An aspartate stands out from a helix on the target, a GNAT family N-acetyltransferase from Bacillota, with a phenylalanine beside it and a lysine one turn along. A 63-residue minibinder lies across this patch. Every structure and effect described here is a prediction, and none rests on a binding measurement.

Target sequence: MPDMLVKLYDLPDNSGLLAGLREKNIHIKRAMTADKSKLVDFVGAHFPENWRNESDCAFSRLPSNAFVAIKDKQIIGFALYDVVVRNFFGPTGVLEEYRGLGIGKALLLETLHAMHNEGYAYAIIGWVEAALDFYAKTVGAIAIPDSFPGPYRDLLALT

Starting binder: SDEELEARERRASREFQELFDEVVPGDEMDTAGLPPADRARLRAALEKRNGLALEILRRAARR

Structure prediction before any mutation:
Amino acid sequence: MPDMLVKLYDLPDNSGLLAGLREKNIHIKRAMTADKSKLVDFVGAHFPENWRNESDCAFSRLPSNAFVAIKDKQIIGFALYDVVVRNFFGPTGVLEEYRGLGIGKALLLETLHAMHNEGYAYAIIGWVEAALDFYAKTVGAIAIPDSFPGPYRDLLALT
Amino acid sequence: SDEELEARERRASREFQELFDEVVPGDEMDTAGLPPADRARLRAALEKRNGLALEILRRAARR
């Protein structure tokens, strides 16, 4: 379950993907503070409990560290950064019924572009499990040897 | 040479990307449901590309 390195200066363009999602009334946006409880409750209802805590953390600064996918005024997916440790991307998730539409890719790219625009040259995608091939394919992520448990070694469950 | 290493990495990257498009439907994030042979093929292709990418970084650090 490695961490993966992303070269933010090599990110692919996502304007076509975003345009295609807009045609389906799906929008990718940075989360506003006023919607904090909606995002935190969404994550808690659909994803692991520790991700709820990290989604709450995303509103500890302005602008928030959260991106959301929205359809019909409802959150259907999310991506966070700088909520595990600094410079880390994740967690991220999309509702099962909305998978296969490129939403996860759009959330990933919008969030990584935002990190690049803030001055990061690289990002780390931490604790990669089932999505390893996806990150490698989508953003050229490089698996880091010997990176597990890495910074997660201080989690209660790993002590 | 560094140019030869970079060319090898580009080829390995293309081969991985083409294999991903062949065996992973719809750019799915979760590949655990793939047939074991396809998962093994993806892993082998990715390990090859990943090793070349790491070597490129190692050489850059020496300059």

The three target residues are Asp133, Phe134 and Lys137. The binder's first helix meets them with Phe16, Phe20 and Asp21, its loop runs past the target's Ala130, and its second helix reaches toward the target's Ile142. All edits are in the binder, and residue numbers above 63 belong to the target. Each variant is built on and compared with the reference, the best design so far, initially the starting binder.

The F20H/N50G change is predicted to hurt binding severely. In the reference, Phe20 rests against Asp133, Phe134 and Lys137, while Asn50, in the second helix, hydrogen-bonds to the Ala143 backbone. Histidine is more polar than phenylalanine, and glycine tends to destabilize helices. The variant cannot be placed reliably on the target, and either edit could be responsible.

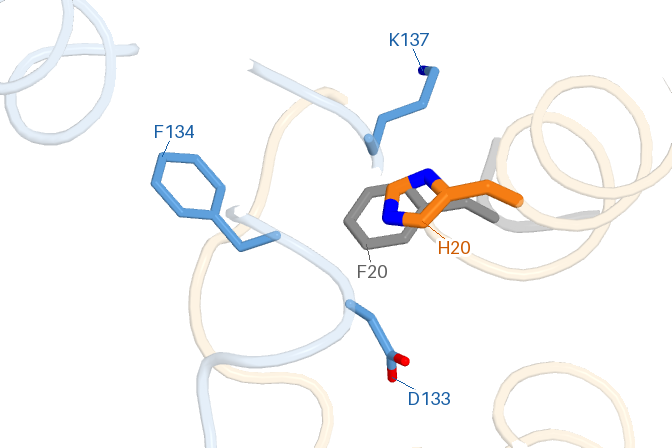
F20H near Asp133, Phe134 and Lys137, with the old side chain gray, the new one orange and target residues blue. Each close-up shows one of several predicted models, with close polar atoms joined by dashes; the text counts only contacts that most of the models share.

F20N/T31H: predicted binding deteriorates sharply versus the reference. The loop's Thr31 pairs its backbone with that of Ala130 and hydrogen-bonds to Asp133. Crowding this spot with histidine, or losing the ring at position 20, could be costly, but no dependable complex emerges to distinguish them.

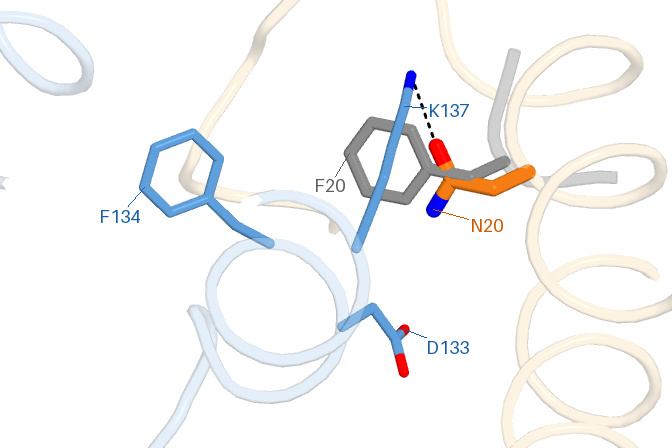
F20N beside the target's Asp133, Phe134 and Lys137.

As for E28L/L42Y, the binder ends up binding worse in the model. Tyr42, in the second helix, adds a hydrogen bond to Asp133, while Leu28, in the loop, only grazes Phe134. Despite further new polar contacts, Phe16 loses Asp133, Phe20 loses Phe134 and Met29 loses Tyr135. The disturbed packing may outweigh the gains.

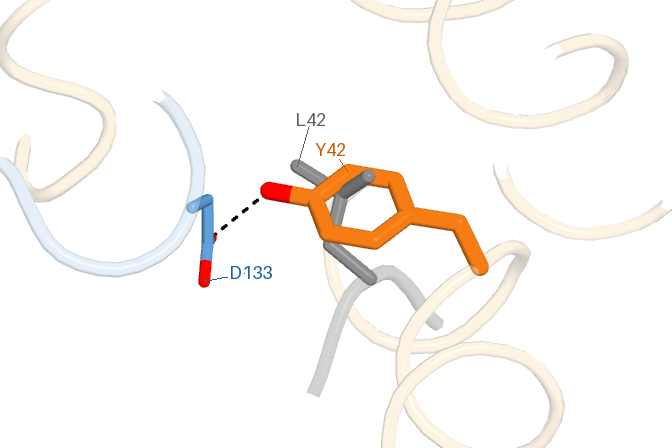
L42Y beside the target's Asp133.

F16H/L46W, applied to this binder, yields a much looser predicted complex, with no trustworthy geometry. Phe16 and the second helix's Leu46 both lie against Asp133 and Ala136 in the reference. Tryptophan may be too bulky for that shared space, though the paired edits leave the cause open.

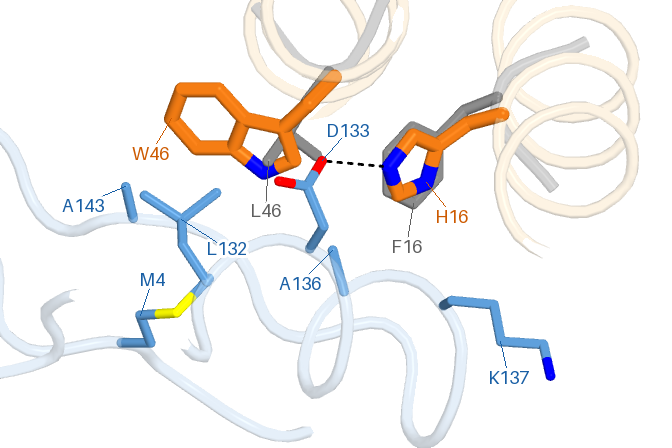
F16H/L46W with the target's Leu132, Asp133, Ala136 and Lys137.

The F16Y/L54F change is expected to hurt binding badly. It enlarges both Phe16, over the target helix, and Leu54, which meets Ile142 and Pro145 from the second helix. Crowding at either site is plausible, but the binder's placement is too uncertain to tell.

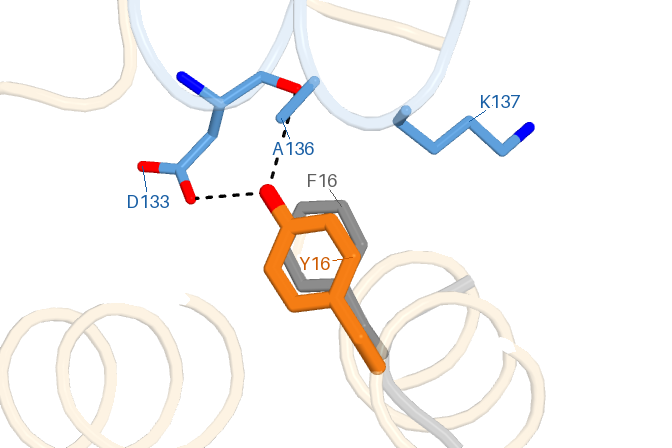
F16Y near the target's Asp133, Ala136 and Lys137.

F16N: computed binding falls below that of the reference. Where the ring covered Asp133, Ala136 and Lys137, asparagine merely brushes Ala136. Thr31 also trades its hydrogen bond with Asp133 for one with the Ala130 backbone, and Arg49 gains contact with Gly140. Asparagine seems too small to fill the space.

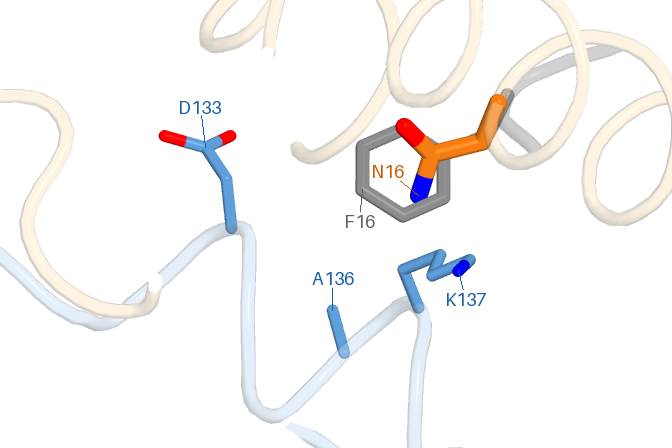
F16N near the target's Asp133, Ala136 and Lys137.

With D21E/D27S, the binder ends up with weaker predicted binding. Both aspartates form salt bridges with Lys137. Glu21 preserves its bridge, but Ser27, in the loop, cannot, and Met29 slips off Tyr135. The missing charge is a likely cause, although it is not tested alone.

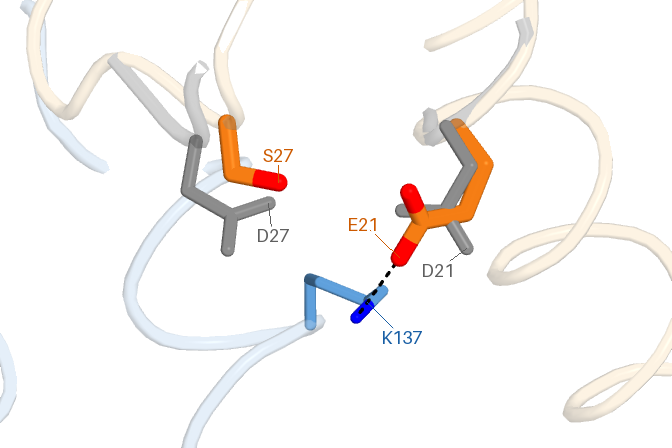
D21E/D27S around the target's Lys137.

F16H/G26N yields a tighter binder of the target in the model and becomes the reference. His16 keeps a ring against Asp133 and adds a hydrogen bond to it, while Thr31 shifts its own from Asp133 to the Ala130 backbone. In the loop, Asn26 settles against Gly100, which glycine hardly reached. Either edit may contribute. The earlier failure of F16H/L46W now points toward the tryptophan.

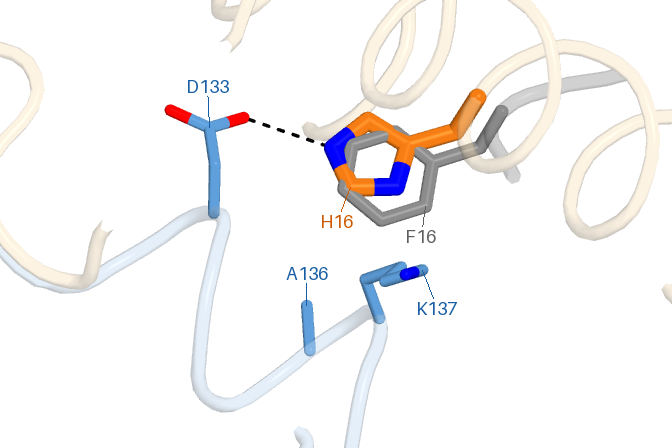
F16H with the target's Asp133, Ala136 and Lys137.

The F20V/E28D change is predicted to hurt binding. Val20 retains Lys137 but reaches neither Asp133 nor Phe134, and Leu46 loses Asp133 and Ala136. Position 28 makes only glancing contact before and after, so the shrunken side chain at 20 is the likelier cause.

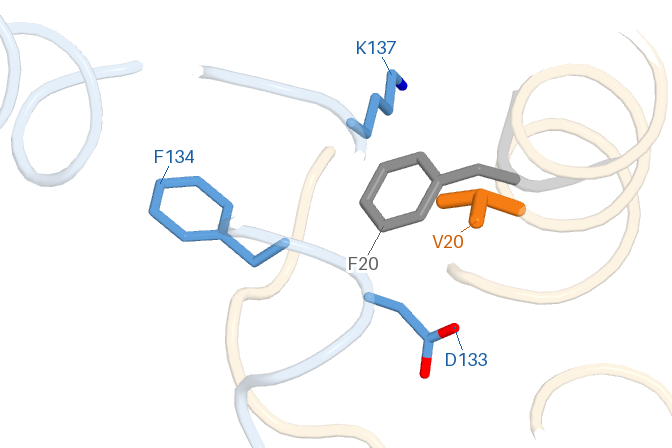
F20V near the target's Asp133, Phe134 and Lys137.

D30L: modelled binding deteriorates versus the reference. Both side chains lie against Ala130, so the contacts offer no explanation. Aspartate may simply suit the shape or solvent exposure of this loop better.

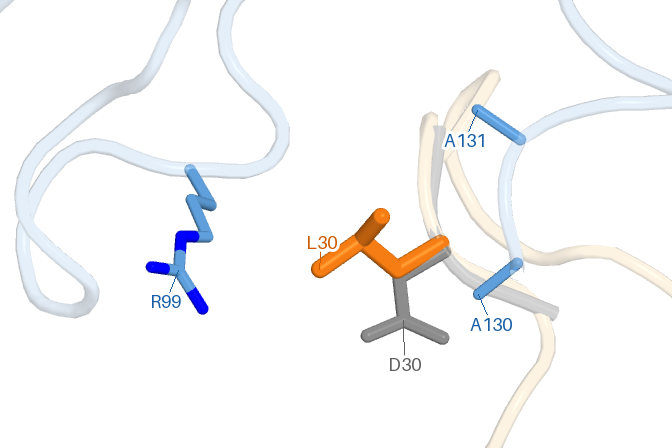
D30L near the target's Arg99, Ala130 and Ala131.

As for R49K, the binder is expected to bind about as well as before, and the reference stays. From the second helix, Arg49 hydrogen-bonds to the backbone of Gly140 and Ala141. Lysine turns to the backbone of Ala136, which Leu46 ceases to touch. Either long, positive side chain can apparently find a carbonyl partner here.

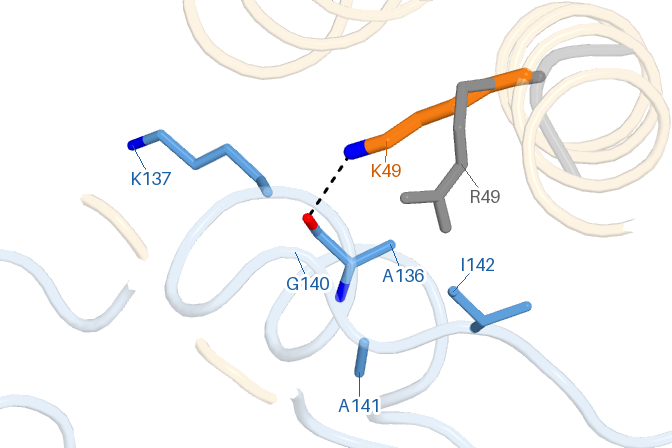
R49K with the target's Ala136, Gly140 and Ala141.

F20L, applied to this binder, yields far weaker predicted binding. Leucine still meets Asp133 and Lys137 but misses Phe134, while Met29 loses Gly104 and Leu46 loses Ala136. This single edit suggests that hydrophobicity alone cannot replace the flat ring, though the contacts do not show why it costs more than the valine variant.

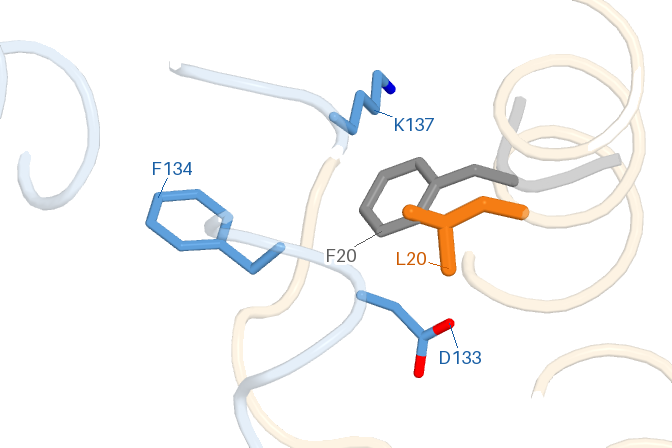
F20L near the target's Asp133, Phe134 and Lys137.

The M29L/L42M change greatly hurts computed binding. Met29 extends from the loop to Gly104, Ala131, Phe134 and Tyr135, whereas the shorter, branched leucine reaches only Phe134. Met42 keeps the contact with Asp133, and Leu46 loses Ala136. Position 29 is the stronger suspect, without being isolated.

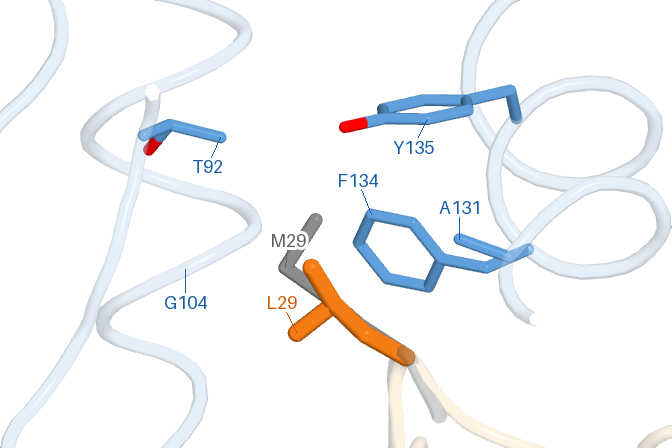
M29L with the target's Gly104, Ala131, Phe134 and Tyr135.

N26L/R49Q: predicted binding drops steeply, and no credible arrangement of the complex is found. The edits put a hydrophobic group in the loop near Gly100 and remove the positive charge facing the Gly140 and Ala141 backbone. Their effects cannot be separated.

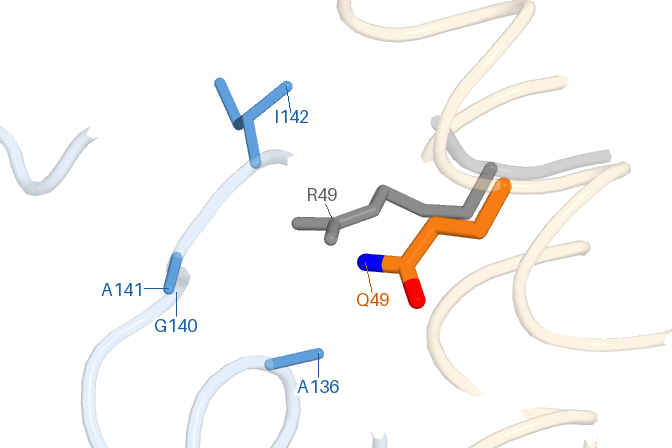
R49Q near the target's Gly140 and Ala141.

With F20Y, the binder ends up binding worse in the model. Tyrosine touches Asp133, Phe134 and Lys137 just as phenylalanine does, so the contacts leave the loss unexplained. Its hydroxyl may be awkward to bury there.

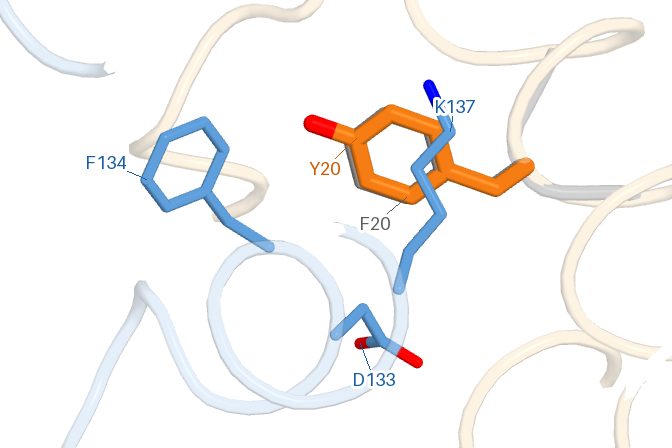
F20Y beside the target's Asp133, Phe134 and Lys137.

N26A yields a looser predicted complex. Alanine scarcely reaches Gly100, and the neighboring Asp27 takes up that contact while giving up its salt bridge with Lys137. Asn26 may therefore help hold the loop so that Asp27 faces the lysine.

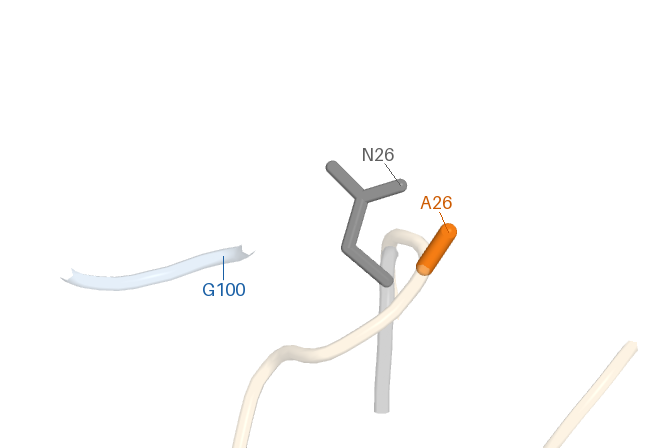
N26A beside the target's Gly100.

The Q17N change is predicted to help binding, and this variant becomes the reference. Position 17, in the first helix, lies against Lys137 with either side chain. The contacts do not account for the gain, though the shorter amide may fit more comfortably.

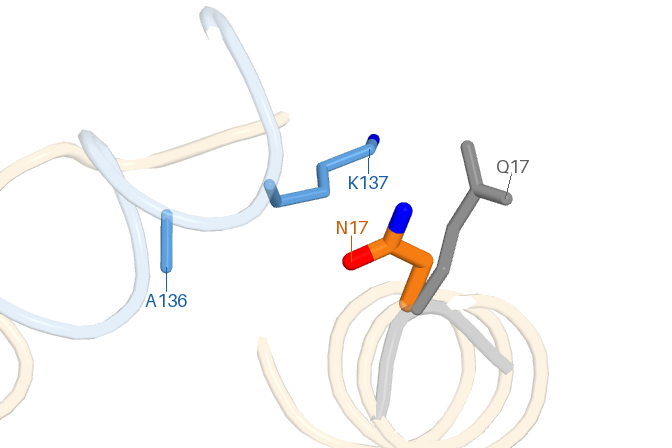
Q17N near the target's Ala136 and Lys137.

A32S/L46R: computed binding improves over the reference, and both edits are kept. Arg46 preserves leucine's contacts with Leu132, Asp133 and Ala136 and adds a salt bridge to Asp133. Its slender chain can pack while its tip pairs with the acid. His16 also gains contact with Lys137, and Arg49 with Gly140. The loop's Ser32, like alanine, only skims Ala130, so arginine is the probable, though unproven, source of the gain.

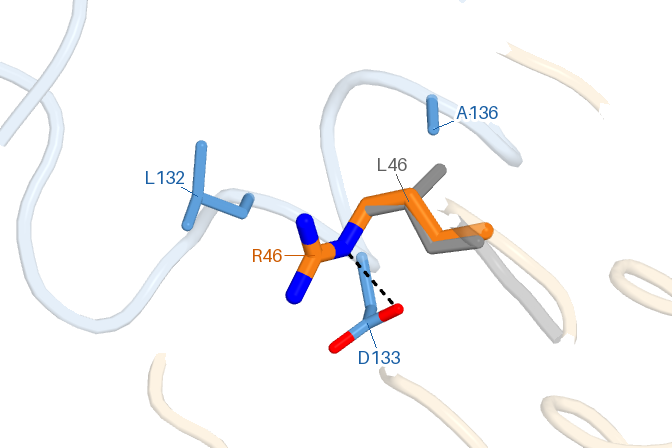
L46R with the target's Leu132, Asp133 and Ala136.

This variant is the best overall. It carries F16H/Q17N/G26N/A32S/L46R, its interface is modelled with confidence, and its predicted binding is far better than that of the starting binder.

Final binder: SDEELEARERRASREHNELFDEVVPNDEMDTSGLPPADRARLRAAREKRNGLALEILRRAARR

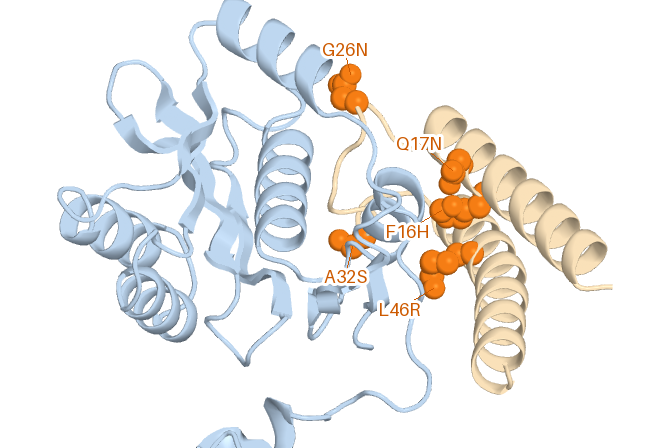
The final complex, with the target pale blue, the binder pale orange and side chains that differ from the start as orange spheres.

The predictions favor a binder that covers the target helix closely while pairing with its charges. Asp133 is best served by side chains that both pack and bond, here His16 and Arg46. Lys137 suits acids at binder positions 21 and 27, with Asn17 alongside. Phe134 is met by Phe20, which no tested replacement matches, and by the long, flexible Met29. In the loop, the models favor Asn26 against Gly100 and Asp30 against Ala130, whose backbone Thr31 engages. Position 49 accepts arginine or lysine directed at the target's backbone, while Asn50, Ala53 and Leu54 cover the stretch around Ile142.

The predictions argue against replacing Phe20, even with leucine or tyrosine, and against asparagine at 16, alanine at 26 or leucine at 30. On the weaker evidence of paired edits, they also discourage shortening Met29, removing the charge at 27 or 49, and placing large aromatics at 42, 46 or 54.